Replacements in a minibinder against a bacterial transcriptional regulator

Target, a bacterial transcriptional regulator: MFFAYRDFTGEPDSILEDQNMGRAHHRAIYFIGRSPGISVSELLVILNITKQSLSRVLSALMEDGFVLQETGTTDRRQRLLYLTDKGTALEHQLTSLQGKRFARAYREAGVDAVEGFQRVLRGLVDQSTRDQIDSFDDKPK

Starting binder: SNDEEEEKLYEKPRQVGKELFVIMKIAAKEYIEENRDELSDEEIEDIRAEVTFLGYMLIHEPKRVLEEIRRRR

Co-folded model of the target and the binder:
Amino acid sequence: MFFAYRDFTGEPDSILEDQNMGRAHHRAIYFIGRSPGISVSELLVILNITKQSLSRVLSALMEDGFVLQETGTTDRRQRLLYLTDKGTALEHQLTSLQGKRFARAYREAGVDAVEGFQRVLRGLVDQSTRDQIDSFDDKPK
Amino acid sequence: SNDEEEEKLYEKPRQVGKELFVIMKIAAKEYIEENRDELSDEEIEDIRAEVTFLGYMLIHEPKRVLEEIRRRR
């Protein structure tokens, strides 16, 4: 797990450093790209961070041309967020590196190994935790 | 049966991602509680946001890549 996590984050972190950005910027770009038109309020809920922290990250992303903001059509107080073409390219570059590592590992291992891995992970936790996993809704708002 | 096995291969990454996400959230909560006096508010915020990001990424992005590979066949 340690070497997998290190390799999993190492290459994206290099790309981010070249742009004077960090993990917080990657996280924002990911969720905006995943849900174009996500409001600032919705993004705050997902990331569970302060308004001040997100504002700093968004200001940098907008200044550097990765993100744009529009006023909501239904609620004019809403700030709706979109990736620019530049932001979309960066998001794809960063996220596909991480997604490809897992996808390759799953395909090479095969379905029986992945099912076994899931059973092992499930066996490491109590019943109350297994109940949380079974009830988890992974769809963003 | 190949169709069933292939379908499991495309769905299982999402299920594994859910397991990892919940486990990472629990571990982060315990780590924060044990180290509250040593962690700044910004560090705690960063840990929580990173766990959320990794969870979503592990649930969705491997599946998306595997589906893309299948589409190219």

All structures here were computed, and every effect on binding is a prediction that has not been tested by experiment.

1. Mutant I26S/F53I had lower predicted affinity than the starting binder, which remained the baseline. In binder helix 1, I26 had rested against target T129, whereas the small, polar serine made no lasting contact. In helix 2, isoleucine kept the contacts of F53 with target H26, R27 and Y30 and added F31. Lost nonpolar surface at 26 or a poorer fit without the flat ring at 53 could have been responsible, but the two were not separated.

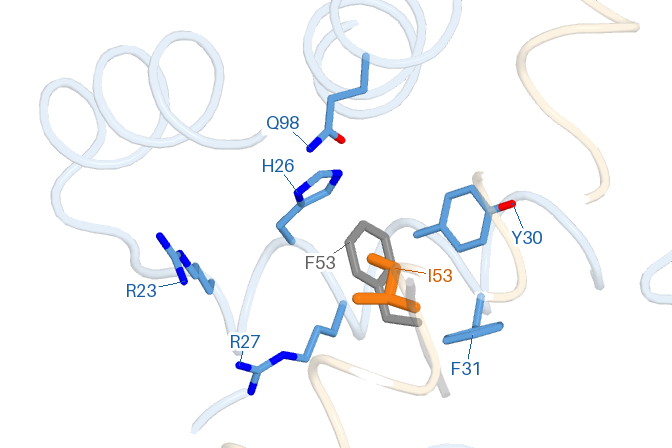
F53I near target H26, R27, Y30 and F31, with the old side chain in gray, the new one in orange and target residues in blue. These views use one predicted model apiece and draw its polar contacts as dashes; the text follows the consensus of the predictions, so the two can differ.

2. The single replacement E50D lowered predicted affinity and was dropped. Binder E50, in helix 2, had formed salt bridges with target R23 and R27. Aspartate, with the same charge but one carbon less, kept R27 and hydrogen-bonded to target Y5, but in this model it did not pair with R23. That lost pairing may have been the cost, although the salt bridge from binder E42 to target R56 also disappeared.

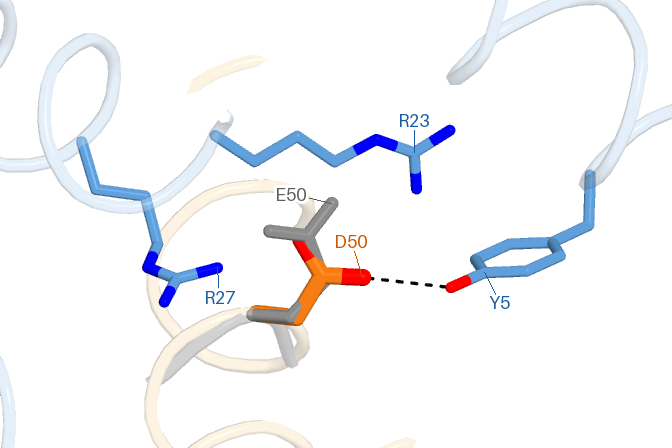
E50D with target Y5, R23 and R27.

3. For F53L/E61K, predicted affinity was far lower, and the baseline stood. The mutant could not be placed reliably on the target, so there were no new contacts to compare. Binder F53 had lain against target H26, R27 and Y30, while E61 had hydrogen-bonded to Y30 and touched T95. A lysine at 61 would bring positive charge near target R34, and leucine would remove the aromatic ring at 53. Either might have disturbed the seating of helix 2.

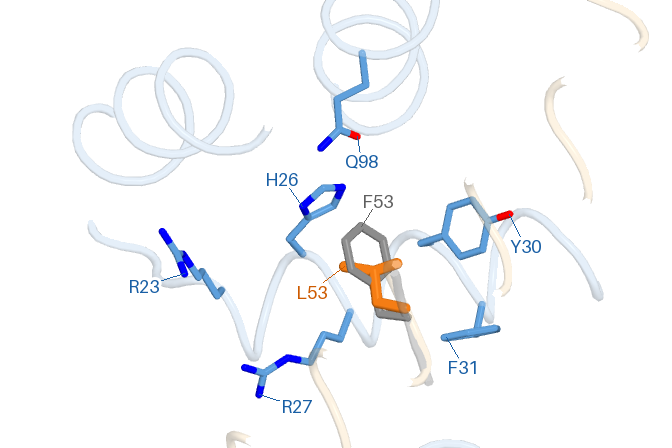
F53L with target residues including H26, R27 and Y30.

4. Y10H/K18R left predicted affinity essentially unchanged and was not kept. Both positions lay in binder helix 1. Y10 had only grazed target R107, and histidine made no persistent contact. Arginine at 18 stayed against target F136 and turned the lysine's contact with D138 into a salt bridge, while binder I59 lost touch with D138. Exchanging one long, positive side chain for another seemed to be tolerated here.

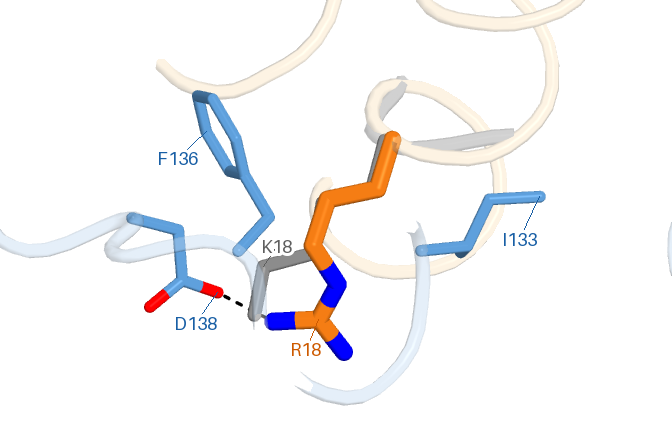
K18R beside target I133, F136 and D138.

5. Predicted affinity was higher for P13A/I26L, which became the baseline. The direct contacts stayed the same, with binder position 13 against target Y106 and position 26 against T129. Nearby, binder L9 gained contact with target V114, and binder V16 with target Q118. Proline lacks the backbone NH needed for a helical hydrogen bond, and leucine generally suits a helix better than isoleucine does. A more regular helix 1 was therefore a plausible explanation, though neither replacement could be credited alone.

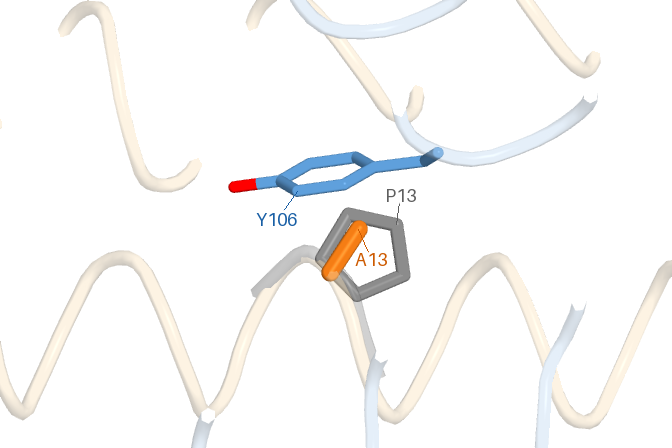
P13A next to target Y106.

6. With K12R/E45H, predicted affinity fell, and neither replacement was retained. In binder helix 1, arginine at 12 added a contact with target V114 and a salt bridge to E115, which the lysine had simply touched. In helix 2, E45 had hydrogen-bonded to target S53 and to the backbone of T50. Histidine lay against target I49 and T50 but made neither bond. Losing the carboxylate's hydrogen bonds may have outweighed the new salt bridge.

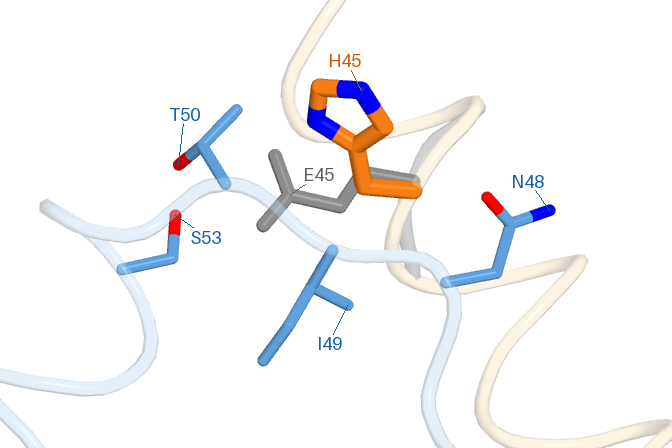
E45H with target N48, I49, T50 and S53.

7. A13Y/I69L also came out lower in predicted affinity and was set aside. Tyrosine at binder position 13 kept the alanine's contact with target Y106 and extended to V114, while binder L9 lost contact with both. This suggested that the large ring had crowded out its neighbor one helical turn away. Position 69, in helix 2, only brushed target R107 as either isoleucine or leucine, so its contacts gave no reason for the decline.

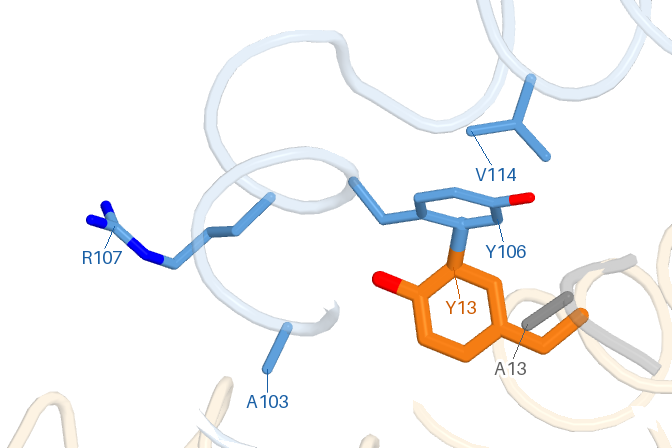
A13Y among target A103, Y106, R107 and V114.

8. Mutant K8E/Y56L was about level with the baseline in predicted affinity and was not adopted. Glutamate at binder position 8 still touched target V111, but it put a negative charge near target E115. Leucine at 56 kept the tyrosine's contact with target F31 and gave up R34, which now formed a salt bridge with binder E61. A nonpolar side chain without a ring appeared adequate against F31, although offsetting effects could not be excluded.

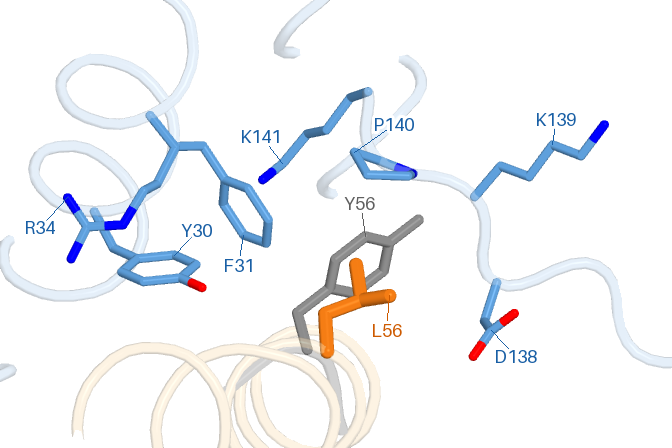
Y56L with target residues including Y30, F31 and R34.

9. Lower predicted affinity followed M57S/L66I, leaving the baseline in place. Binder M57 had reached from helix 2 to target F8 and Q98, whereas serine only skimmed Y30. Position 66 touched target A103 both before and after, though neighboring binder V65 lost its contact with A103. The simplest reading was that serine left a largely nonpolar site underfilled, but the branched isoleucine may also have contributed.

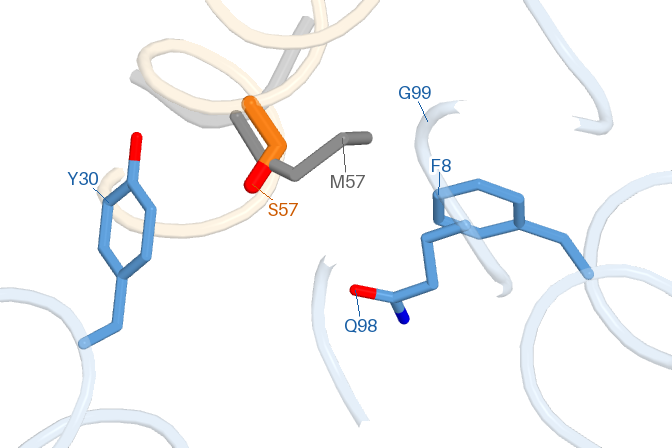
M57S with target F8, Y30, Q98 and G99.

10. T52I made no appreciable difference to predicted affinity, so the baseline kept its threonine. Binder T52, in helix 2, had touched target I46, and isoleucine reached both I46 and L47. A nonpolar side chain was a reasonable chemical match for these aliphatic residues. Elsewhere, binder M57 exchanged its contact with target F8 for one with Y30, and the added contacts brought no clear net gain.

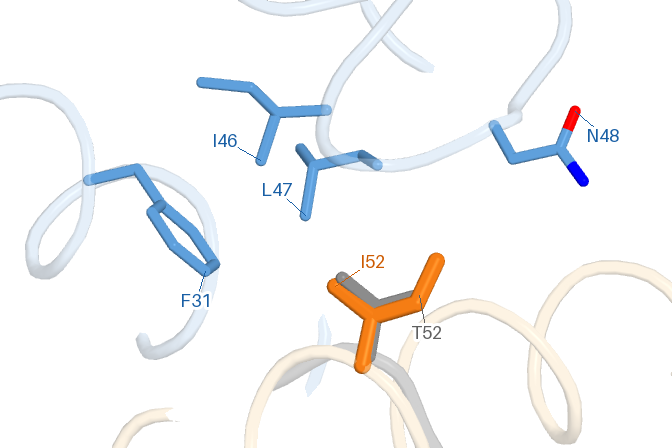
T52I beside target F31, I46, L47 and N48.

11. M57F raised predicted affinity and was carried into the baseline. Phenylalanine kept the methionine's contacts with target F8 and Q98 and added T95 and G99. Glycine has no side chain and leaves room on a helix surface, which the broad ring probably filled better than a flexible methionine had. Target R34 also changed partners, losing its hydrogen bond with binder H60 and forming a salt bridge with binder E61. Because the replacement was made alone, the gain could be assigned to it.

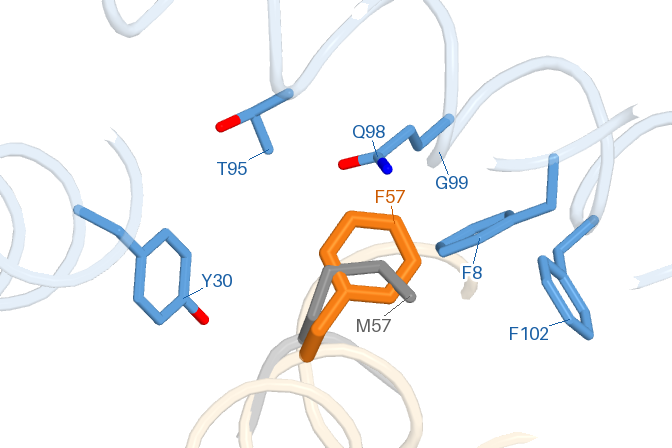
M57F among target F8, Y30, T95, Q98, G99 and F102.

12. Predicted affinity was much lower for A49E/L58M, and the mutant was discarded. Binder A49 had sat against target R27. Glutamate formed a salt bridge with that arginine and also touched target L47 and I49, while methionine at 58 kept the leucine's contact with target F102. These contacts did not explain so large a drop. The carboxylate may have been poorly accommodated between nonpolar target residues and the acidic binder residues D46 and E50, or methionine may have fitted F102 less snugly.

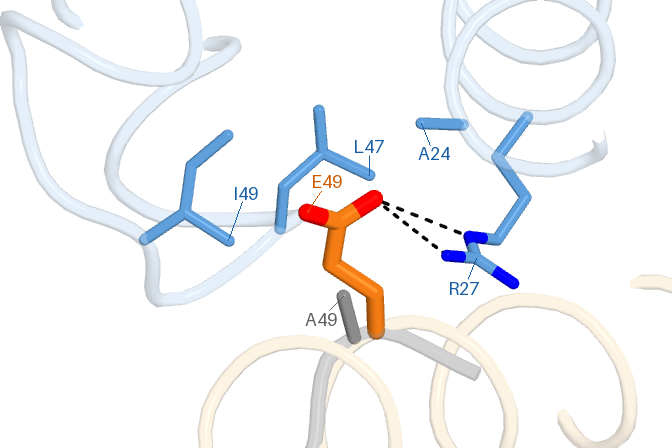
A49E with target A24, R27, L47 and I49.

13. On its own, E45W gave lower predicted affinity and was not kept. Tryptophan lay against target I49 and T50, but the hydrogen bonds from binder E45 to target S53 and the T50 backbone were gone. Histidine had lost the same bonds in mutant 6. Together, the results suggested that this target loop and the adjoining helix were better served by a carboxylate accepting hydrogen bonds than by a ring covering the surface.

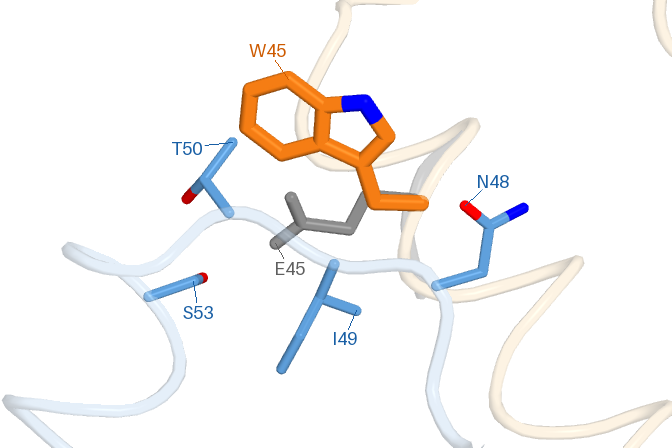
E45W near target N48, I49, T50 and S53.

14. Mutant L9K/L58M fell far below the baseline in predicted affinity and was dropped. Binder L9, in helix 1, had nestled among target Y106, R107, V111 and V114, of which lysine kept only V111. A positive charge seemed a poor match for a mostly nonpolar patch bordered by an arginine. M58 again touched target F102. It had now appeared in two mutants with large losses, but never alone, so its share remained unknown.

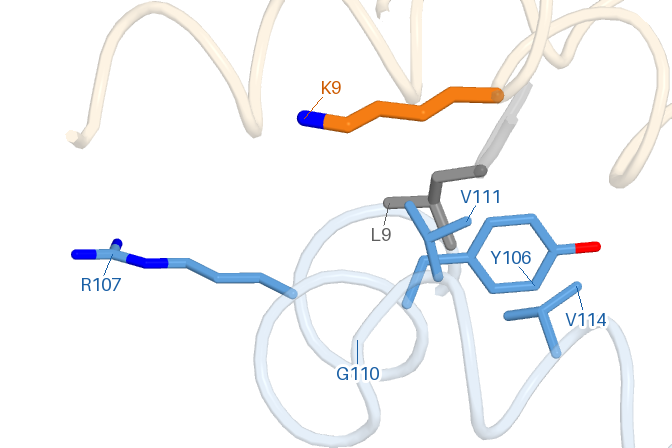
L9K with target Y106, R107, G110, V111 and V114.

15. A large fall in predicted affinity accompanied L9F/L20W, and the baseline was unchanged. Phenylalanine at binder position 9 kept target Y106, R107 and V111 but, like lysine, lost V114. Tryptophan at 20 kept the leucine's contact with target L121 and added M1 and F117. Binder Q15, between them, lost contact with target Q118. One or both rings may have been too bulky for helix 1 to sit closely against the target.

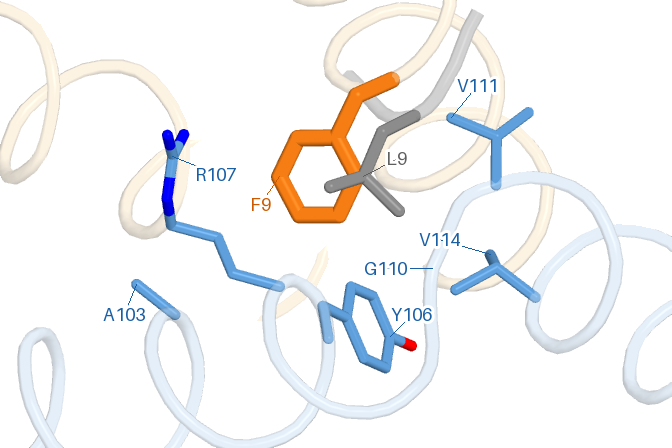
L9F among target residues including Y106, R107, V111 and V114.

16. Y56S/F57E sharply lowered predicted affinity, and neither replacement went forward. Serine at binder position 56 stayed in contact with target F31 and added a hydrogen bond to Y30. Glutamate at 57 touched target F8 and Y30 but lost the ring's contacts with T95, Q98 and G99. Putting a charge in this site was a likely cause, consistent with the gain from phenylalanine and the decline in the mutant carrying S57. The loss of the tyrosine ring at 56 could have added to it.

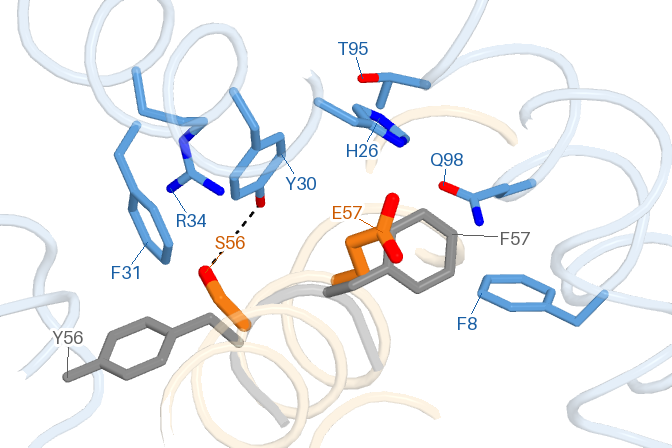
F57E and Y56S with target residues including F8, Y30, F31, T95 and Q98.

17. For M24L/T52I, predicted affinity was higher, and both replacements entered the baseline. Isoleucine at binder position 52 again added target L47 to the threonine's contact with I46. Position 24, in helix 1, had no stable contact with the target as either methionine or leucine. T52I alone had made little difference in mutant 10, but that was before F57 was present. The gain could thus have come from an indirect effect of L24 on the binder's fold, from I52 in its new setting, or from both.

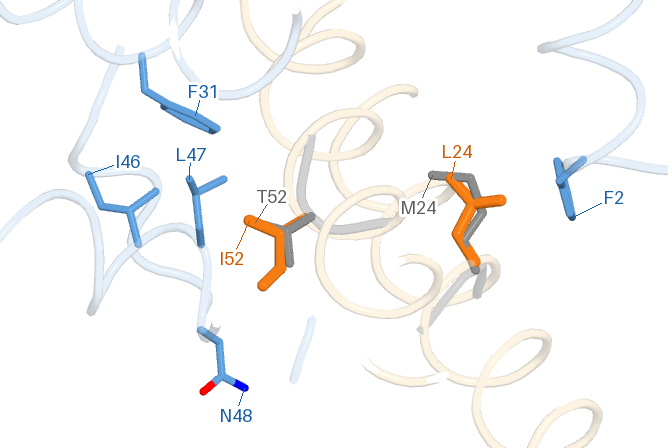
T52I and M24L with target F2, F31, I46, L47 and N48.

18. H60W/P62V showed lower predicted affinity and was set aside. Tryptophan at binder position 60 kept the histidine's contact with target D138 and added P140, while binder I59 lost D138. Valine at 62 touched target F102 and Y106, just as proline had. The contacts offered little explanation. Proline may have helped shape this stretch of helix 2, or tryptophan may have been awkward beside the target's C-terminal tail, but removing a proline was evidently no guarantee of improvement.

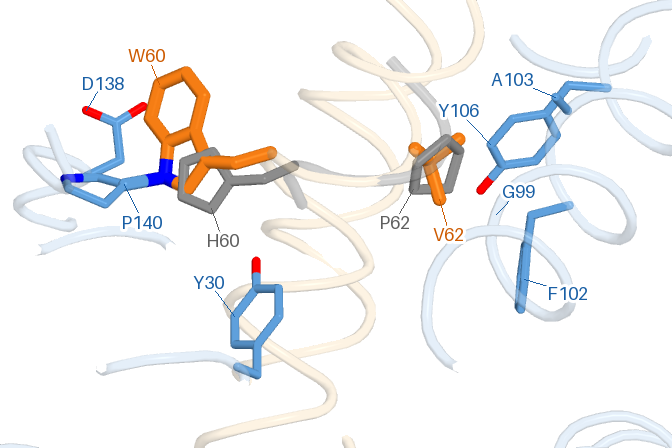
H60W and P62V with target residues including F102, Y106, D138 and P140.

19. Predicted affinity was about the same for Q15E/E50D, so the baseline was retained. Glutamate at binder position 15 made only a glancing contact with target Q118, against which the glutamine had rested. Unlike in mutant 2, D50 kept the salt bridges to both target R23 and R27. Aspartate could therefore span this arginine pair in some settings, and the earlier loss could not be put down to its length alone.

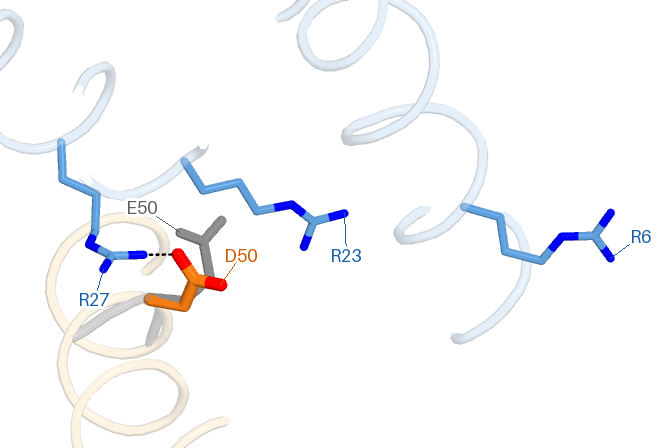
E50D with target R6, R23 and R27.

The best design was mutant 17, which carried P13A/M24L/I26L/T52I/M57F relative to the start. Its predicted affinity was far higher than that of the starting binder, and its interface was modeled with confidence.

Final binder: SNDEEEEKLYEKARQVGKELFVILKLAAKEYIEENRDELSDEEIEDIRAEVIFLGYFLIHEPKRVLEEIRRRR

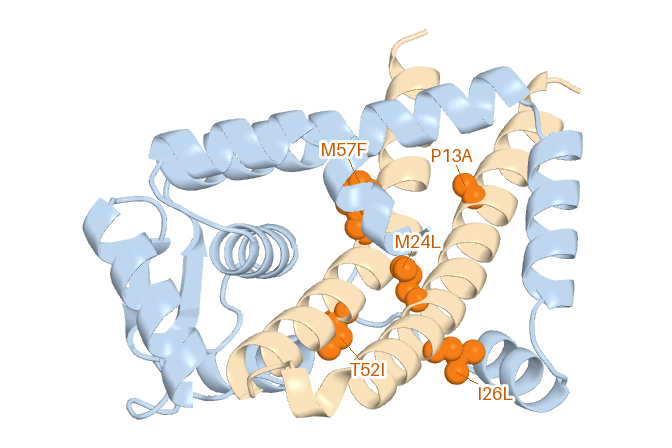
The final complex, with the target in pale blue, the binder in pale orange and side chains that differ from the start as orange spheres.

Against this target, the predictions favored two helices with closely fitted nonpolar side chains and well-placed acidic groups. On binder helix 2, the clearest preference was for phenylalanine at 57, against target T95, Q98, G99 and F102. Binder F53 lay on target H26, R27 and Y30, and L58 and P62 met target F102. Isoleucine at 52 suited target I46 and L47, though its own benefit was unproven, and either tyrosine or leucine served at 56 against target F31. On helix 1, the favored set was leucine at 9 and alanine at 13 beside target Y106, with leucine at 20 against target L121.

The polar side of the interface relied on binder E45 to hydrogen-bond with target T50 and S53, and on acids at 46 and 50 to meet target R27, with 50 also reaching R23. Glutamate was the safer choice at 50. Binder E61 paired with target Y30 and R34, and binder E19 with target R122.

The predictions argued against rings at binder position 45 and against small polar or charged residues at 57. With less certainty, because the replacements came in pairs, they also disfavored bulky rings at 9, 13, 20 and 60, lysine at 9 or 61, serine at 26, glutamate at 49, methionine at 58, valine at 62 and loss of the ring at 53. An added contact or salt bridge often failed to raise predicted affinity, so a replacement was best judged also by what it and its neighbors gave up.